# A helical minibinder against a pentapeptide repeat protein

The starting design is a 73-residue minibinder that lays its second and third helices across the loops of a pentapeptide repeat-containing protein from *Ceratodon purpureus*.

Target sequence: MCNFSNDMTNLKGKTLSSALMSDAKFDGADMTAVIMSKAYAVGASFKGTIFRNAVVDRVAFDKSDMRGVQFISTVLISGSTFEGANLEGASFEEALIGYVDIQKLCRNATLPEESRIDLACKP

Starting design: SPEEELESIRQRIERAKERARERPPTQEDFNEAQEILEDTLDFVDRLDTEEARNFVMQLLELLKQAQKAIKAQ

Here is the predicted structure of the unmutated complex.
Amino acid sequence: MCNFSNDMTNLKGKTLSSALMSDAKFDGADMTAVIMSKAYAVGASFKGTIFRNAVVDRVAFDKSDMRGVQFISTVLISGSTFEGANLEGASFEEALIGYVDIQKLCRNATLPEESRIDLACKP
Amino acid sequence: SPEEELESIRQRIERAKERARERPPTQEDFNEAQEILEDTLDFVDRLDTEEARNFVMQLLELLKQAQKAIKAQ
């Protein structure tokens, strides 16, 4: 029997390093264990995307739609940029992020209060 | 050579694992593991091998353990 809810992209375990993803849509995608170092994701959409145990370092997420994105259990966001990204509802539970990168995230006005607490954003 | 670079990464990982067995990880240990991870990821970007991906997974585990230990202090 066909499953009517299988329109989500499953990218689990893929290597997308240096990928050009500008304006691409990954809404609801399962990106568990993805390695996407140096990807160029400016203007892309990651609404509700799950980055569980993924490696997301040096990625340009500028201007992306990341509403409800989940960075769960070991996501390294070293050198990534989020200028103009929409982080409403984003979760950073147990994320692994360097101090400098945390400060970059904390400057994004759309970052939820709960995530500011989880990341220990300074006032 | 790729083989020499990967062997260097292996040795750095093994030294980090050895230190973690000897004493609770510090912020400096976390930072070092993060540096090794960045170098390993650069290697994967150039040559995606099963061995290099295994090193990435080992480094993620080291980082998780270090973060947990640091937060428990």

All structures and binding outcomes described here are computed, and none has been measured. Binder L37, L41, L60 and Q67 rest against a largely nonpolar strip that includes target V55, L76 and L96. Alongside it, binder D42 and D45 pair with target K38, while binder D48 and R53 hydrogen-bond to target T15. Each variant is made from, and compared with, the best design so far, called the working design. Mutated positions always belong to the binder.

## The contact face of the binder

The first variant combines F to E at position 30 with L to F at position 37. F30 grazes target L96, and L37 lies against target L76. The prediction places this variant below the working design, and it is set aside. No reliable bound arrangement emerges, so the cause could be the new charge, the larger ring or both.

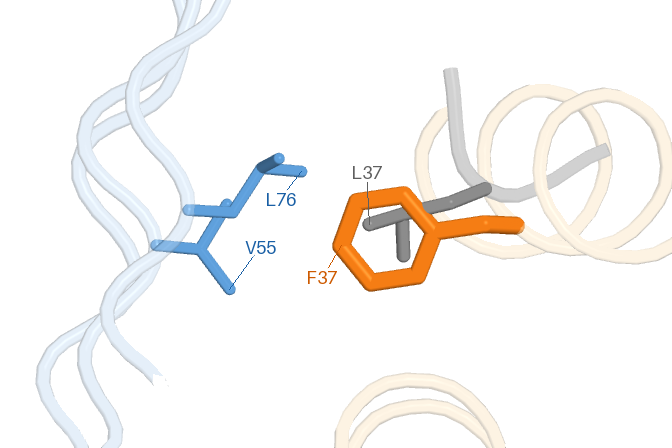
L to F at position 37 near target V55 and L76, with the old side chain gray, the new one orange and target residues blue. Dashes in these pictures mark polar contacts in a single prediction; a bond that most other predictions lack is treated as absent in the text.

The next pairs D to E at position 45 with M to Q at position 57. D45 hydrogen-bonds to target S18 and forms a salt bridge with K38, while M57 has no stable partner. The result is a binder predicted to be tighter, and both mutations enter the working design. E45 keeps the aspartate's interactions and also rests on target S17, whereas Q57 makes no lasting contact. The glutamate's extra reach is a plausible cause, though this pair cannot establish it.

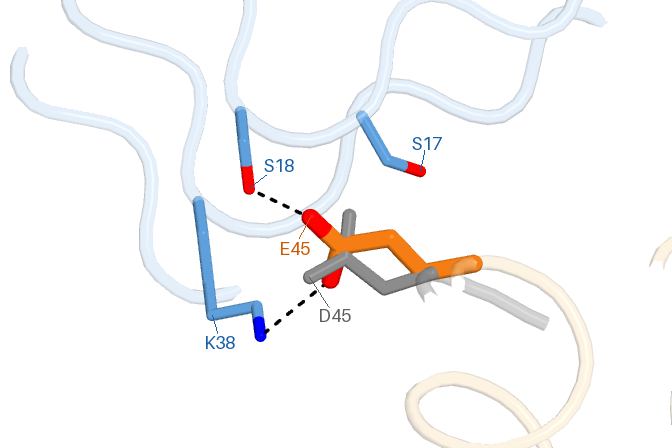
D to E at position 45, with target S17, S18 and K38.

V to I at position 44 comes with R to Y at position 53. V44 brushes target I35, and R53 hydrogen-bonds to target T15. Relative to the working design, the pair makes a poorer binder in the model and is dropped. Y53 keeps the bond to T15 and leans on I35, while I44 finds no steady partner. These small shifts do not explain the decline.

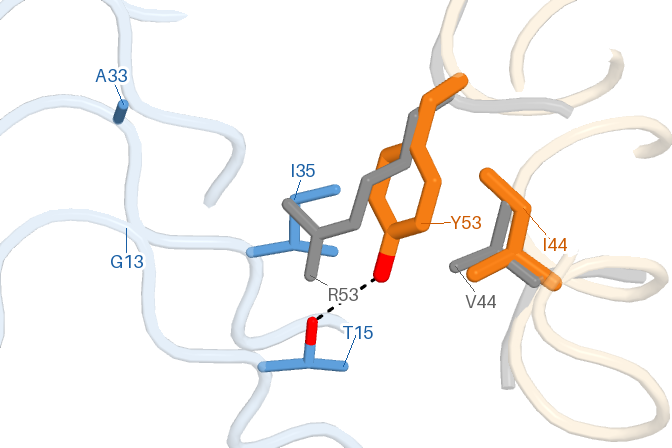
R to Y at position 53 and V to I at position 44, with target G13, T15, A33 and I35.

## The nonpolar strip around target V75, I77 and L96

L to I at position 60 alters a helix 3 residue that only skims target V55, T74, L76 and L96. The calculation ranks this variant above the working design, which it replaces. I60 settles onto target V75. On helix 2, Q34 gains packing with target I77 and E38 a hydrogen bond to S78, while L37 leaves L76. Isoleucine branches closer to the backbone, which may seat the helix more snugly on this surface.

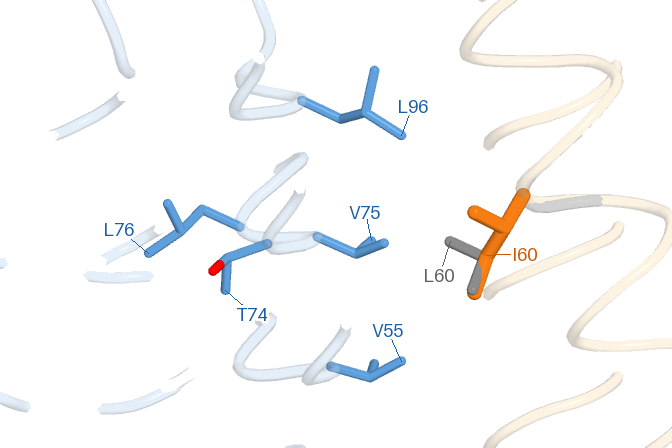
L to I at position 60, with target V55, T74, V75, L76 and L96.

L to P at position 63 replaces a leucine lying against target I77. Binding is expected to loosen, so the leucine stays. P63 touches target L96 instead. Proline offers less nonpolar surface and cannot donate a backbone hydrogen bond, so it probably disturbs helix 3 as well as the packing.

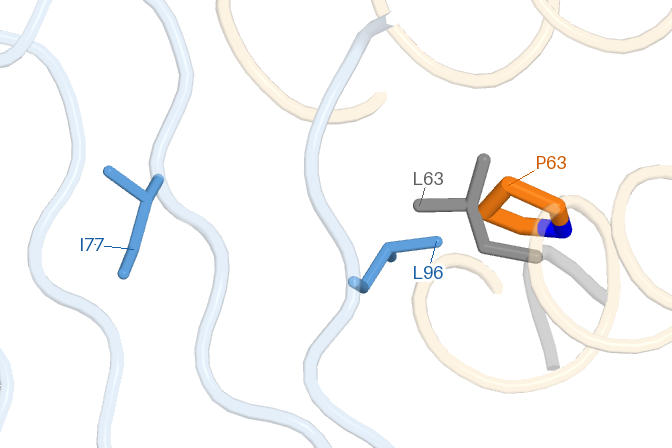
L to P at position 63, with target I77 and L96.

L to M at position 37 is tested with R to Y at position 53. L37 lightly touches target V75 and I77, and R53 bonds to target T15. Together they weaken predicted binding, and neither is kept. M37 holds no stable contact, and Y53 rests on target I35 without the bond to T15. Tyrosine here has now appeared in two poorer variants, although never alone.

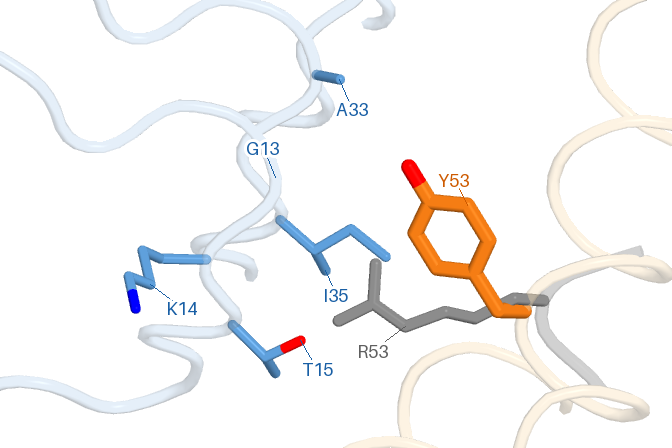
R to Y at position 53, with target G13, T15, A33 and I35.

Q to W at position 34 accompanies L to W at position 63. Both original residues lie against target I77, and Q34 also hydrogen-bonds to S78. The model puts the variant below the working design, which stands. W34 stays on I77, and W63 spreads over target V75, I77 and L96. However, binder E38 loses target S78, D42 loses K38 and Q67 loses L96, suggesting that the bulky rings gain their packing by displacing neighbors.

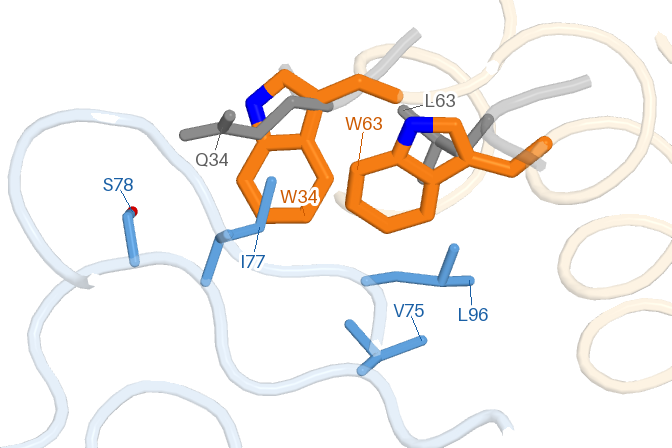
Q to W at position 34 and L to W at position 63, with target V75, I77, S78 and L96.

## Helix 2 and the charged patch of the target

E to D at position 38 is combined with L to Q at position 41. Binder E38 hydrogen-bonds to target S78, and L41 packs against target I35 and V55. Predicted binding is on par with the working design, and the pair is not adopted. Q41 stays on V55 and hydrogen-bonds to target S37 and D57, but binder D38 sits near the like charge of D57. Binder L37, V44 and R53 gain contacts, while Q34 loses its hydrogen bond and D42 its salt bridges. Gains and losses may simply cancel.

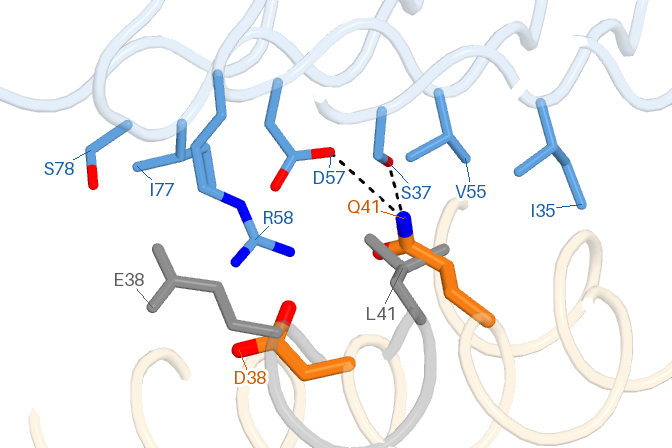
L to Q at position 41 and E to D at position 38, with target S37, V55, D57, R58 and S78.

E to D at position 45 restores the starting residue, in place of a glutamate touching target S17, S18 and K38. This makes a poorer binder by prediction, so E45 remains. D45 keeps the salt bridge to K38 but loses both serines, although binder R53 gains a bond to the backbone of target G13. Because the charge is unchanged, this single mutation suggests that side-chain length matters.

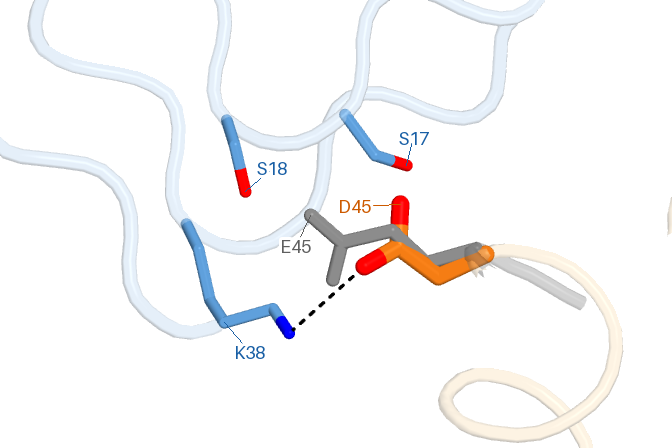
E to D at position 45, with target S17, S18 and K38.

L to R at position 41 changes the leucine resting on target I35 and V55. The computed ranking places it above the working design, and it is carried forward. R41 still lies on V55 and forms a salt bridge with target D57, despite the nearby positive charge of R58. Binder L37, V44 and E45 gain contacts with target V75, I35 and S17 respectively, while Q34 and E38 release S78 and D42 releases K38. Arginine appears to suit this boundary, its hydrocarbon stem covering the valine and its charged tip reaching the aspartate.

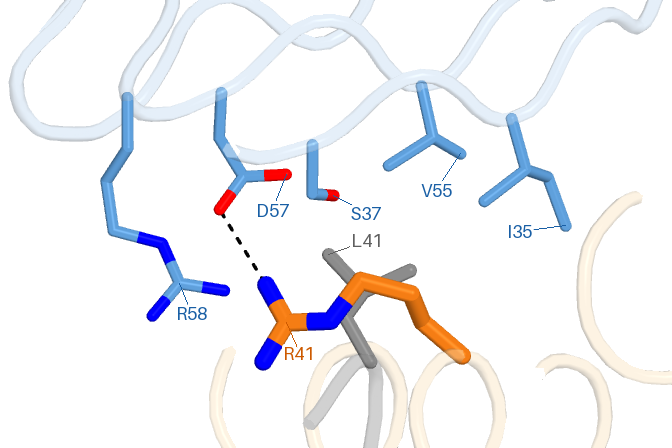
L to R at position 41, with target I35, V55, D57 and R58.

L to I at position 37 is joined by E to D at position 45. L37 packs on target V75, and E45 rests on and hydrogen-bonds to target S17. The binder is predicted to be far looser, and the pair is discarded. The model gives no dependable complex. Aspartate was already unfavorable alone, but the isoleucine's share is unknown.

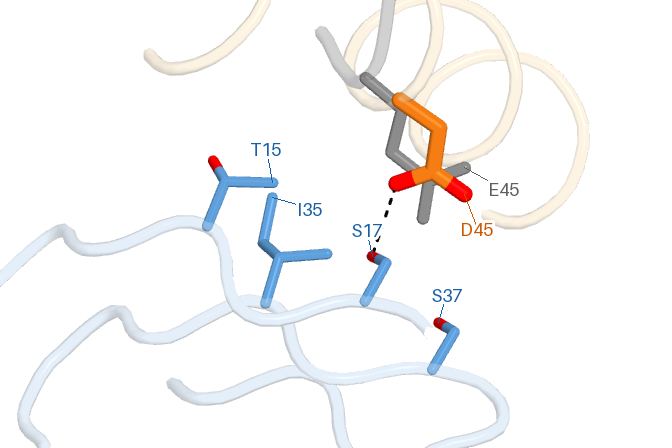
E to D at position 45, with target T15, S17, I35 and S37.

R to H at position 41 comes with V to L at position 56. R41 spans target V55 and D57, while V56 grazes target I35 and V55. Expected binding becomes much poorer, and the working design is unchanged. Again the binder cannot be placed with confidence. Histidine, shorter and mostly neutral, is unlikely to sustain the salt bridge, though the larger leucine may also contribute.

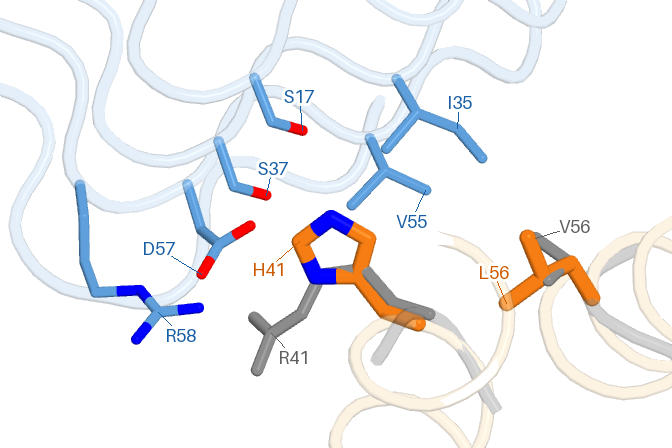
R to H at position 41 and V to L at position 56, with target I35, V55, D57 and R58.

R to Q at position 41 exchanges that same arginine, with its hold on target V55 and D57, on its own. The prediction falls far below the working design, so R41 is retained. Q41 hydrogen-bonds to target S37 and D57, but the salt bridge and V55 packing disappear. Binder E45 gains a salt bridge to target K38, yet E38 approaches the like-charged D57, F30 leaves L96 and K64 leaves E94. Glutamine roughly matched leucine in the earlier paired variant, so arginine's charge and reach seem to supply something both lack.

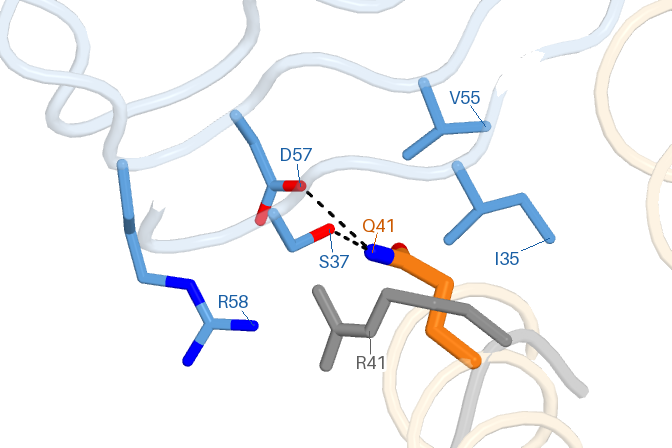
R to Q at position 41, with target S37, V55, D57 and R58.

## Helix 3 and the flanks of the site

V to I at position 56 is paired with L to P at position 63. V56 lightly touches target I35 and V55, and L63 now lies against target L96. Modelled binding is much looser, and neither mutation is kept. I56 touches as lightly as the valine did, whereas P63 has no stable partner and binder F30 and Q67 both lose L96. Proline, already unfavorable alone, is the likelier cause.

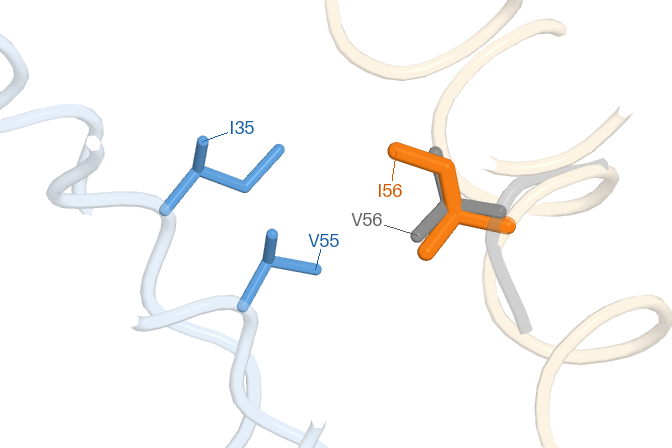
V to I at position 56, with target I35 and V55.

E to L at position 45 accompanies L to V at position 63, replacing residues that contact target S17 and L96 respectively. The pair makes a far poorer binder in the calculation and is dropped. No trustworthy bound structure results. Leucine cannot hydrogen-bond to the serine and valine has less reach, but their effects cannot be separated.

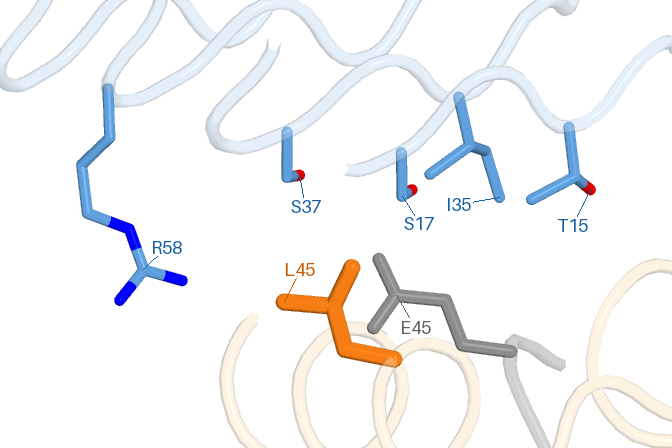
E to L at position 45, with target T15, S17, S37 and R58.

Q to M at position 57 reverts a glutamine that now hydrogen-bonds to both the side chain and backbone of target N53. The model rates it level with the working design, which keeps Q57. M57 packs against N53 instead, so those hydrogen bonds seem replaceable. This also supports E45 as the useful half of the pair that introduced both residues.

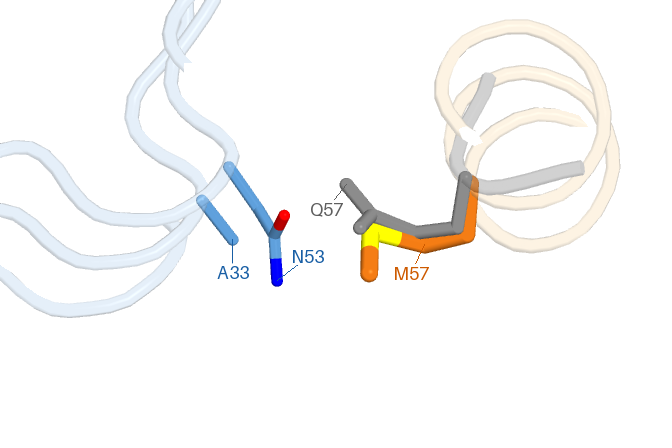
Q to M at position 57, with target A33 and N53.

Q to N at position 57 shortens the same partner of target N53 while preserving its amide. Predicted binding is about the same, and the mutation is not adopted. Binder N57 only brushes target N53, and binder R53 gains packing on target I35. The position appears tolerant, perhaps because water can substitute for these polar contacts.

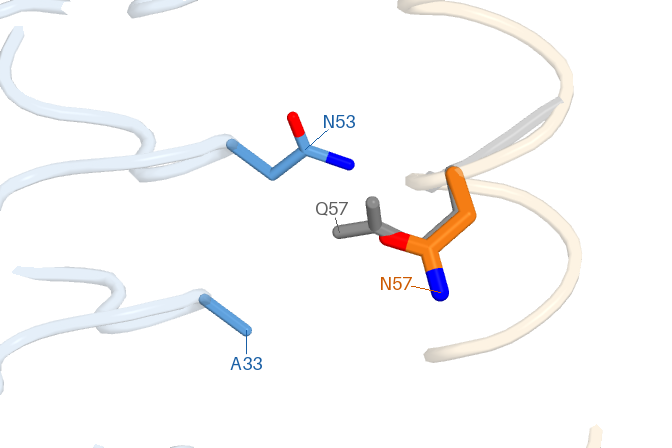
Q to N at position 57, with target A33 and N53.

Q to L at position 34 is combined with R to K at position 53. Q34 rests on target I77, while R53 hydrogen-bonds to target T15 and the backbones of G13 and A33. The pair improves predicted binding and becomes the working design. L34 merely grazes I77, and K53 keeps only the bond to G13, but binder E45 regains its salt bridge to target K38 and V56 packs on I35. The benefit may be indirect, and it cannot be assigned to either mutation.

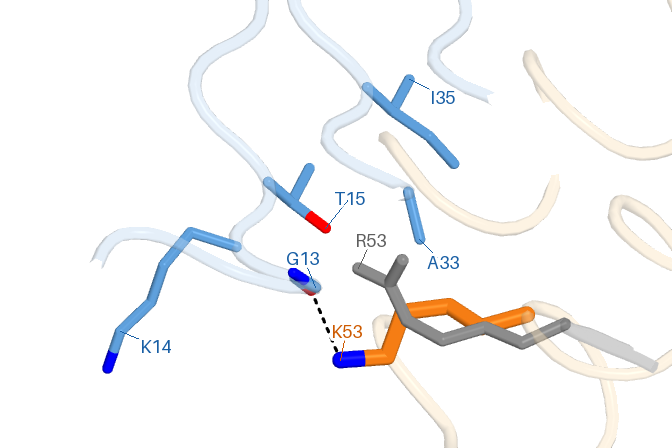
R to K at position 53, with target G13, T15, A33 and I35.

L to I at position 37 is tried with E to R at position 45. L37 lies on target V75, and E45 engages target S17 and K38. The prediction places the variant far below the working design, and it is discarded. No convincing complex forms in the model. Repulsion between R45 and K38 is plausible, although I37 also appeared in an earlier, much poorer variant.

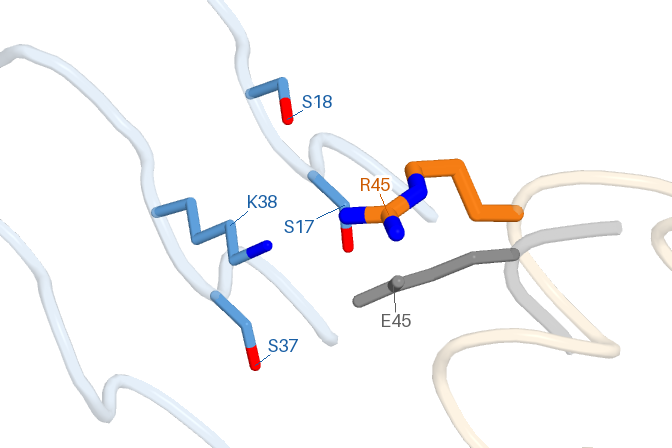
E to R at position 45, with target S17, S18, S37 and K38.

## What the predictions favor at this interface

The best design overall carries L34, R41, E45, K53, Q57 and I60 in place of the starting residues. Its modelled interface is confident, and it is predicted to bind far better than the starting design.

Final design: SPEEELESIRQRIERAKERARERPPTQEDFNEALEILEDTRDFVERLDTEEAKNFVQQLIELLKQAQKAIKAQ

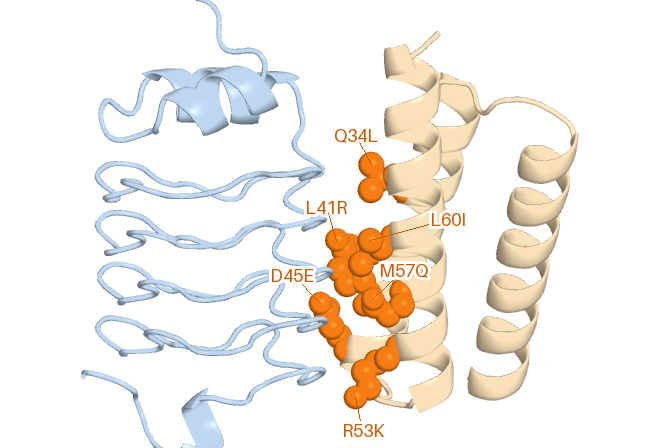
The whole final complex, with the target pale blue, the binder pale orange and the side chains that differ from the start as orange spheres.

The predictions favor long, charged side chains at two positions on helix 2. Arginine at 41 covers target V55 and pairs with D57, while glutamate at 45 reaches target S17 and K38. Substituting glutamine at 41 or aspartate at 45 lowers predicted binding even without other mutations.

Beside these, the predictions favor moderate nonpolar packing. Isoleucine at 60 improves on leucine and shares target V75 with binder L37. Binder F30, L63 and Q67 gather around target L96, and V44 and V56 cover I35. Every variant replacing L37 fares worse, though always with a second mutation present.

Polar contacts complete the rim, with binder D48 on target T15, K53 on the backbone of G13, and K64 on S73 and E94. Lysine at 53 is supported only together with leucine at 34, and position 57 accepts glutamine, methionine or asparagine about equally. The clearest things to avoid are proline at 63 and shorter side chains at 41 and 45. On the weaker evidence of paired mutations, the predictions also disfavor tryptophan at 34 and 63, tyrosine at 53, and a nonpolar or positive residue at 45.